# Substitutions in a minibinder against MraZ

The target was the transcriptional regulator MraZ from Acetobacteraceae.

Target sequence: MSGFAGTVGGTFDAKKGRISVPAAFRATLVRMGAEEIVLRASRHAPCIEVWPEPAYTAEVQRRVEGLSQLSAEYQTIMRKLVSRIHTLRPDAEGRIVMPKELAEKAGLDGDIQFSGLGAFFQIWSAARLAEEEARLEAEDEGGDV

Starting binder sequence: MELSQESRNLFIESFFEARRELNREKREASGDDLLSLTQYYTHSPEGKQALLEYLQRAYEEKGYSPEEALRLHEITFGS

Predicted starting complex, target first:
């Protein structure tokens, strides 16, 4: 209702470096008032995070709340989450040009998957997401039987 | 020496506003963003200076010292 949900397939155009954001996720971006989006490599998985800019601004503010600007933690967060990001505006059709650095880090090549996580979504190589899902299933159960 | 939580929050808001405003002319060209433009305001000397000037004006407009914007800009983008 209020966020990005579900997993949807798509295609990465390696020649142009482009992807099309799925229609449901485009609708969510509009509802969240996003003129621009923030892209960054995930710290936790081999994928790209895509945030509506207002949601990202709030997330950075929450992460540094209460920290002195003189602390090492504040400085690290600001450099990683503010200095080292990519921002862009999807075109009228919801297409984005993926920065080459991010496409390479995520291993984007042809088939991709979009995975909604509430305030933001992820872009995965389809092969990497399949590997991650297989790993998670093996940890849960049933995979051993 | 320590800046207020309000000043730190303003910096983050103003950074993203600055990026939108400074990129407006370029965005209207085709809808495609160049990778080098994405990094221009955070890594090139000229882009960092333009961003700083915007941030300082935003601080003054809100009643804050532009020196606070400079300090946070140095922490975030400087050496």
């Amino acid at each position: 209702m209020s966020g990005f949900a579900g997993t949807v397939g798509g295609t990465f155009d390696a020649k142009k470096g482009r992807i099309s954001v799925p229609a449901a996720f485009r609708a969510t971006l509009v509802r969240m008032g996003a003129e621009e989006i923030v892209l960054r490599a995930s710290r936790h998985a081999p994928c790209i995070e895509v945030w509506p800019e207002p949601a990202y601004t709030a997330e950075v503010q929450r992460r540094v709340e209460g920290l002195s600007q003189l602390s090492a933690e504040y400085q690290t967060i600001m450099r990683k989450l503010v200095s080292r990001i990519h921002t862009l505006r999807p075109d009228a059709e919801g297409r984005i040009v993926m920065p080459k650095e991010l496409a390479e880090k995520a291993g984007l090549d042809g088939d991709i998957q979009f995975s909604g996580l509430g305030a933001f979504f992820q872009i995965w190589s389809a092969a990497r997401l399949a590997e991650e899902e297989a790993r998670l299933e093996a940890e849960d159960e049933g995979g051993d039987v | 020496m320590e800046l207020s939580q309000e000043s730190r929050n303003l910096f983050i808001e103003s950074f993203f506003e600055a990026r939108r405003e400074l990129n407006r002319e370029k965005r209207e060209a085709s809808g495609d963003d160049l990778l080098s433009l994405t990094q221009y305001y955070t890594h090139s000397p000229e882009g960092k200076q333009a961003l700083l000037e915007y941030l300082q004006r935003a601080y003054e407009e809100k009643g804050y010292s532009p020196e606070e914007a400079l300090r946070l800009h140095e922490i975030t983008f400087g050496s």

All complex structures were predicted, and every effect on binding was computed from their interfaces rather than measured.

## Round 1: Glu25Gln

It would seem that Glu25Gln left predicted affinity for the target higher. This position in the binder's first helix made no steady contact with the target as either glutamate or glutamine. The substitution removed a negative charge at nearly constant size, but the contacts did not explain the gain. Gln25 was carried forward.

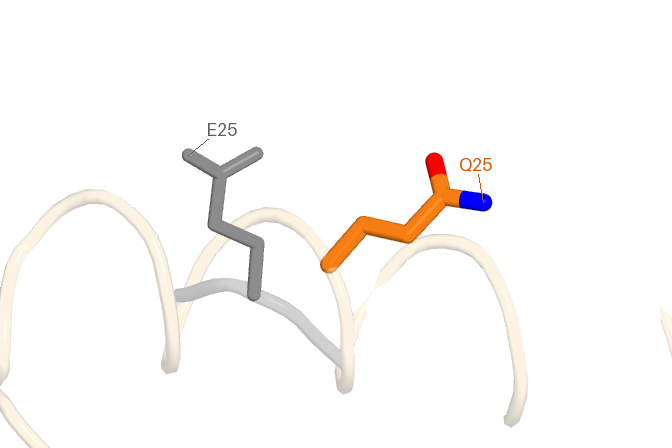
Glu25Gln, with the old side chain in gray and the new in orange; target residues, blue in close-ups, were too distant to be drawn here. In every panel, a dashed line is a polar contact in that particular model; the discussion ignores those that don't recur across predictions.

## Round 2: Glu2Ala

Glu2Ala probably made little difference to predicted binding. In the binder's N-terminal loop, Glu2 had rested against target Ser68, whereas alanine only grazed Ser68 and Gln69. The longer side chain and its charge apparently contributed little. Glu2 stayed.

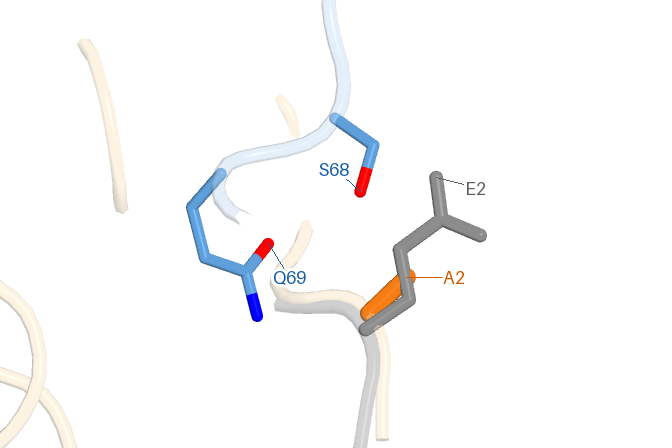
Glu2Ala beside target Ser68 and Gln69.

## Round 3: Leu72Val

The Leu72Val variant was predicted to bind far less tightly than the best design so far. Leu72, in binder helix 4, had packed against target Gln69 and Tyr74, which valine scarcely reached. Contacts also shifted elsewhere, with binder Glu2 leaving target Ser68 and binder Arg19 meeting target Ile85. Valine is one carbon shorter and branches nearer the backbone, so the site seemed to require reach as well as hydrophobicity. Leu72 was retained.

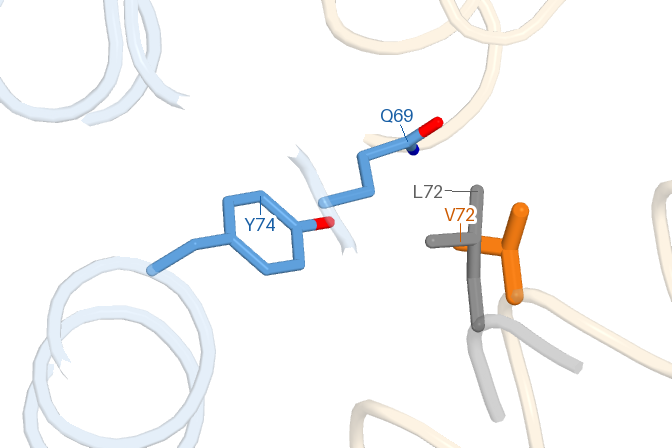
Leu72Val with target Gln69 and Tyr74.

## Round 4: Thr76His

The short version for Thr76His: worse predicted binding. Thr76, also in helix 4, had sat against target Met78, Val82 and Ser83, with a backbone hydrogen bond to Ser83. Histidine kept only Met78 and Val82, and the binder's neighboring Phe77 lost Ser83 too. The ring may have been too bulky to let this end of the helix settle. The substitution was dropped.

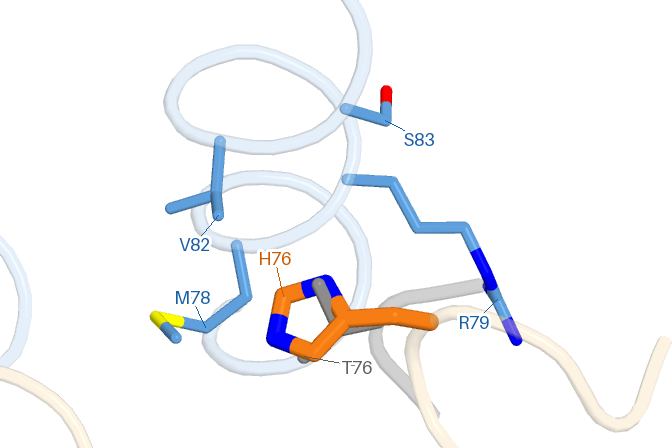
Thr76His among target Met78, Arg79, Val82 and Ser83.

## Round 5: Glu13Thr

Glu13Thr appeared to leave computed affinity about where it was. Glu13 in helix 1 had hydrogen-bonded to target Gln61, while threonine only brushed Thr57 and Gln61. Binder Asn9 and Ile12 also lost some packing. The bond may have been worth little because water competes for such polar partners. Glu13 remained.

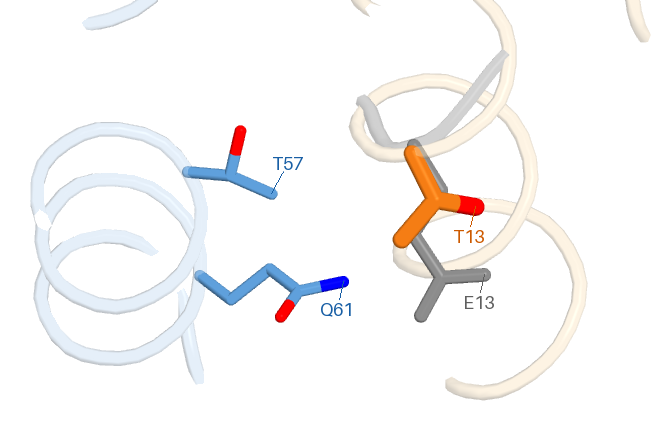
Glu13Thr near target Thr57 and Gln61.

## Round 6: Arg8Lys

Arg8Lys probably had little effect on modelled binding. From helix 1, both side chains hydrogen-bonded to the backbone of target Leu67 and lay against Tyr74, although lysine gave up a contact with Gln69. Either long, positively charged donor seemed able to do the job. Arg8 was kept.

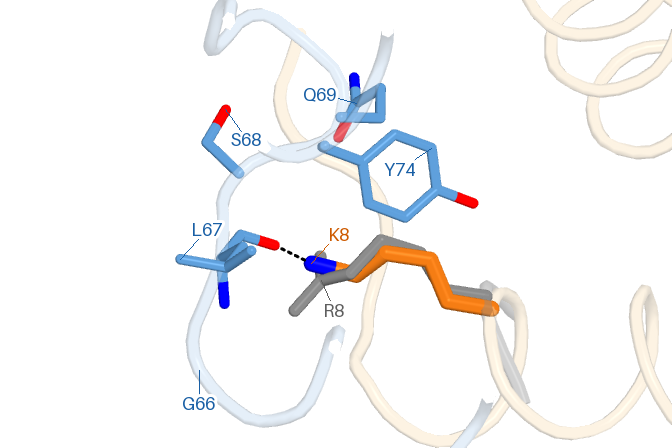
Arg8Lys with the target loop from Gly66 to Gln69, and Tyr74.

## Round 7: Thr76Tyr

The modelled complex with the Thr76Tyr variant was less tight than that of the best design so far. Tyrosine kept target Met78 and Val82 and added Arg79, but lost the packing and backbone hydrogen bond with Ser83. Binder Phe77 again came away from that serine. Two different rings had now caused the same loss, suggesting limited room at this position. Thr76 stayed.

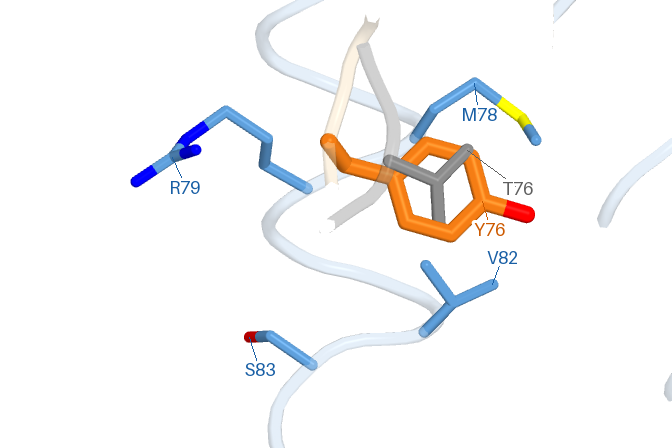
Thr76Tyr among target Met78, Arg79, Val82 and Ser83.

## Round 8: Phe16Lys

The prediction for Phe16Lys, in short: likely far worse binding. From helix 1, Phe16 had covered a patch formed by target Val38, Glu53, Tyr56, Thr57, Ile85 and Thr87. The lysine variant could not be placed reliably on the target, so its contacts were unknown. The cost of burying a charge against this largely nonpolar surface was a plausible cause. The substitution was discarded.

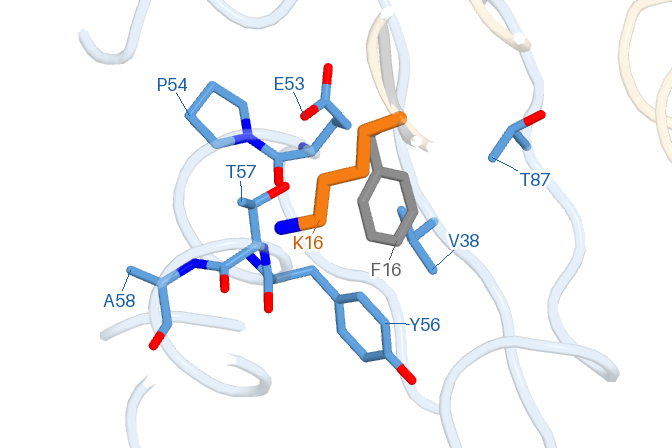
Phe16Lys laid onto the earlier design's pose, with target residues including Val38, Glu53, Tyr56, Thr57 and Thr87.

## Round 9: Asp33Pro

Asp33Pro seemed to raise predicted affinity. In the binder loop after helix 1, aspartate and proline alike made only glancing contact with target Arg89. Elsewhere, binder Arg19 gained a salt bridge to target Glu36 and packing against Thr87, while a few other helix 1 contacts were lost. Proline restricts the backbone and may have steadied the loop in a favorable shape. Pro33 was carried forward with Gln25.

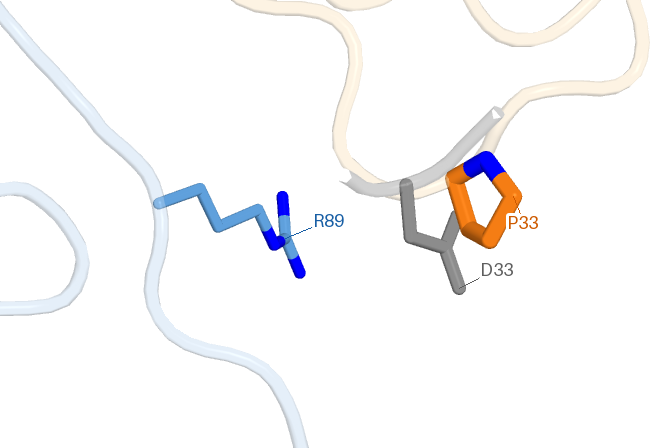
Asp33Pro beside target Arg89.

## Round 10: Leu34Glu

Leu34Glu probably impaired binding, according to the prediction. Leu34, in the same loop, had leaned on target Asp91. Glutamate kept that contact and formed a salt bridge with target Arg18, but also brought its negative charge close to that of Asp91. Repulsion and the loss of a nonpolar side chain may have outweighed the new pairing. Leu34 was retained.

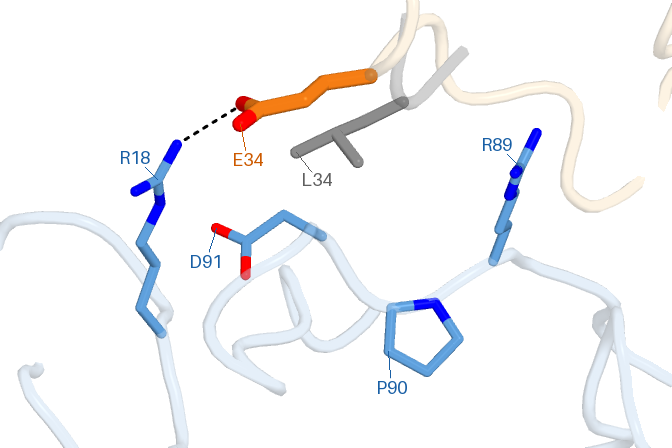
Leu34Glu with target Arg18, Arg89, Pro90 and Asp91.

## Round 11: Arg27Tyr

The Arg27Tyr variant was computed to bind less tightly than the best design so far. Arg27 in helix 1 had formed a salt bridge with target Glu36 and lain against target Arg89 despite their like charges. Tyrosine preserved the packing but not the bridge, and binder Arg19 also lost its bridge to Glu36. Pairing with that acid appeared to matter more than relieving the repulsion. Arg27 stayed.

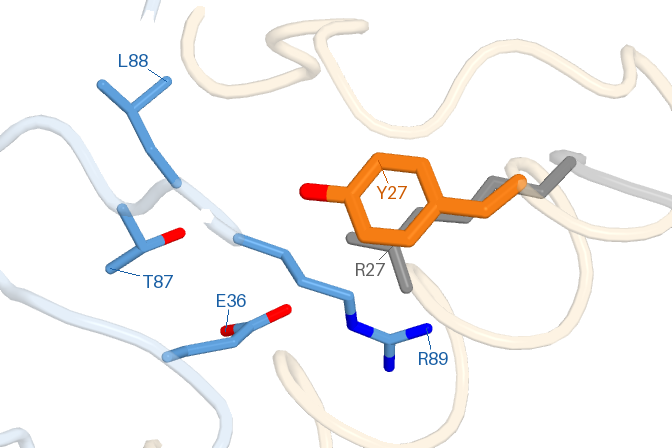
Arg27Tyr with target Glu36, Thr87, Leu88 and Arg89.

## Round 12: Arg27Asn

The short version for Arg27Asn: far worse predicted binding. The short, neutral asparagine held no steady target contact, giving up both the Glu36 bridge and the Arg89 packing. The losses elsewhere matched those with tyrosine, whose milder penalty may have reflected its remaining contact with Arg89 and the new contacts at other positions. Arg27 was again kept.

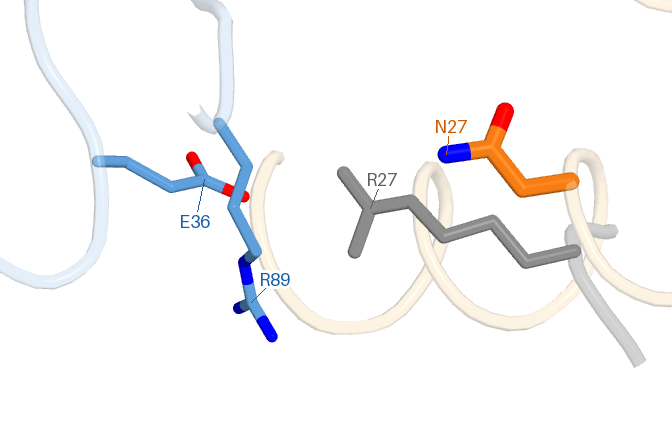
Arg27Asn with target Glu36 and Arg89.

## Round 13: Met1Tyr

It would seem that Met1Tyr left modelled affinity lower. The binder's first residue hydrogen-bonded through its backbone to target Gln69 with either side chain, so the local contact did not explain the decline. Farther away, the losses included the salt bridge from binder Arg19 to target Glu36 and the contact of binder Phe77 with target Val82. Met1 remained.

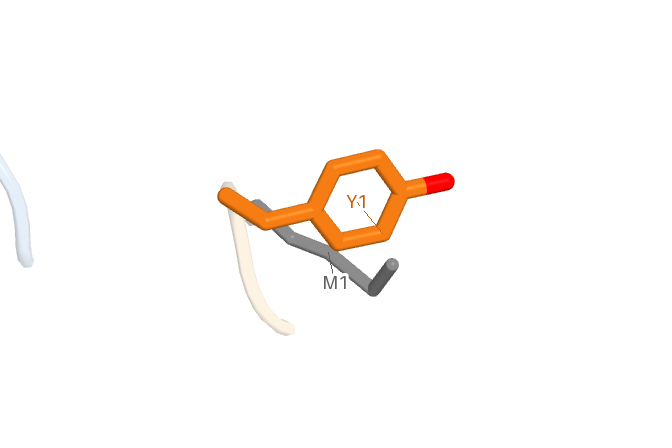
Met1Tyr, with no target residue near enough to be drawn.

## Round 14: Arg19Met

Arg19Met probably improved binding in the model. Arg19 in helix 1 had formed a salt bridge with target Glu36 and both hydrogen-bonded to and packed against Thr87, whereas methionine merely skimmed Thr87. Nearby packing was rearranged: alongside some losses, binder Phe16, Arg20 and Leu34 gained target Thr87, Glu36 and Val97, respectively. A neutral, flexible side chain may have been cheaper to shield from water and let its neighbors settle. Met19 was carried forward.

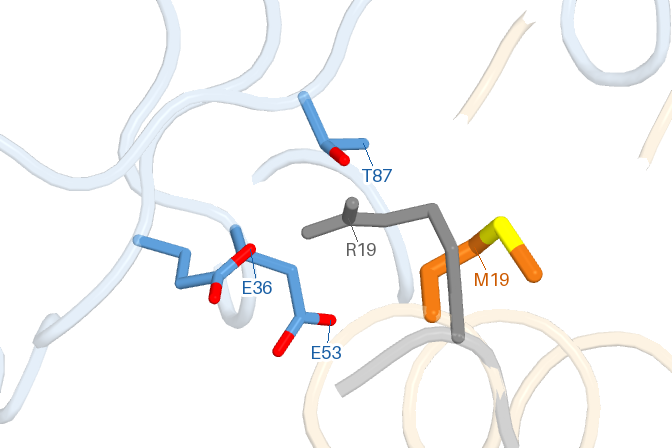
Arg19Met with target Glu36, Glu53 and Thr87.

## Round 15: Arg20Asn

The Arg20Asn variant was predicted to bind about as tightly as the best design so far. Asparagine at this helix 1 position kept the contact with target Glu36 but lost arginine's salt bridge to Glu53. Binder Asn23 gained a hydrogen bond to target Thr87. Either the bridge was worth little or the new bond offset its loss. Arg20 stayed.

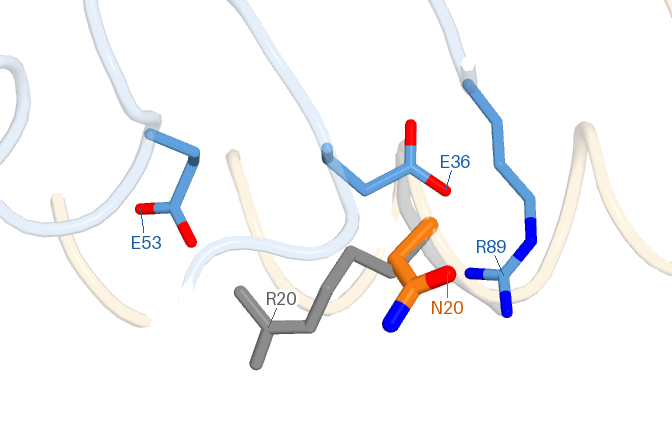
Arg20Asn with target Glu36, Glu53 and Arg89.

## Round 16: Phe16Leu

Phe16Leu in brief: likely no change in predicted binding. Leucine touched only Glu53 and Thr57 of the target patch that phenylalanine had covered, while binder Phe15 picked up target Ile85 and binder Thr76 picked up target Ser83. Set beside the lysine result, this suggested that nonpolar character mattered more than the aromatic ring. Phe16 was retained.

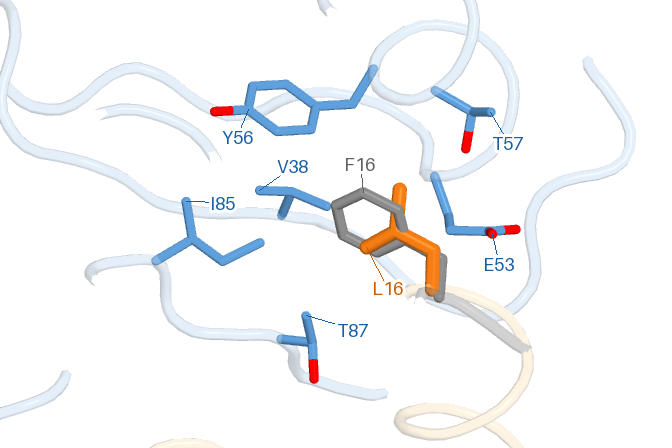
Phe16Leu with target Val38, Glu53, Tyr56, Thr57, Ile85 and Thr87.

## Glu25Gln + Asp33Pro + Arg19Met

The best design overall carried Glu25Gln + Asp33Pro + Arg19Met. It was predicted to bind far better than the starting binder, and its interface was modelled with confidence.

Final binder sequence: MELSQESRNLFIESFFEAMRELNRQKREASGDPLLSLTQYYTHSPEGKQALLEYLQRAYEEKGYSPEEALRLHEITFGS

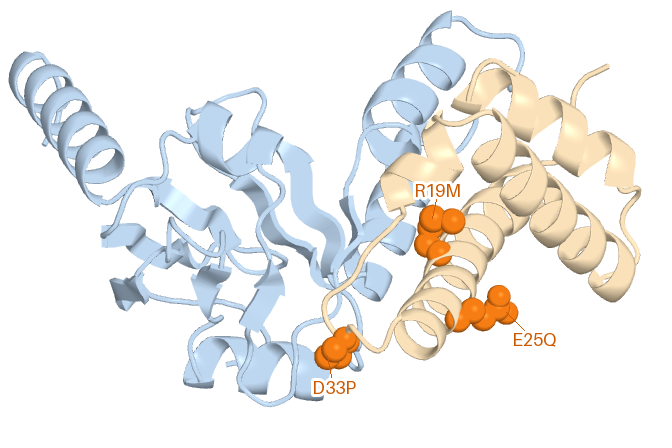
The final complex, with the target in pale blue, the binder in pale orange and the side chains that differ from the start as orange spheres.

Binder helices 1 and 4 carried most of the modelled interface, helped by the N-terminal loop and by hydrogen bonds from helix 2. The predictions favored a sizable nonpolar residue, phenylalanine or leucine, at binder position 16, and leucine's reach at 72 toward target Gln69 and Tyr74. They also favored a compact threonine at 76, and arginine at 27 to pair with target Glu36. Methionine at 1 and 19, glutamine at 25, proline at 33 and leucine at 34 each outranked the one alternative tried, while positions 2, 8, 13 and 20 tolerated their substitutions.

The changes to avoid, on these predictions, were lysine at 16, a shorter side chain at 72, bulky rings at 76, neutral replacements at 27, tyrosine at 1 and an acid at 34 beside target Asp91.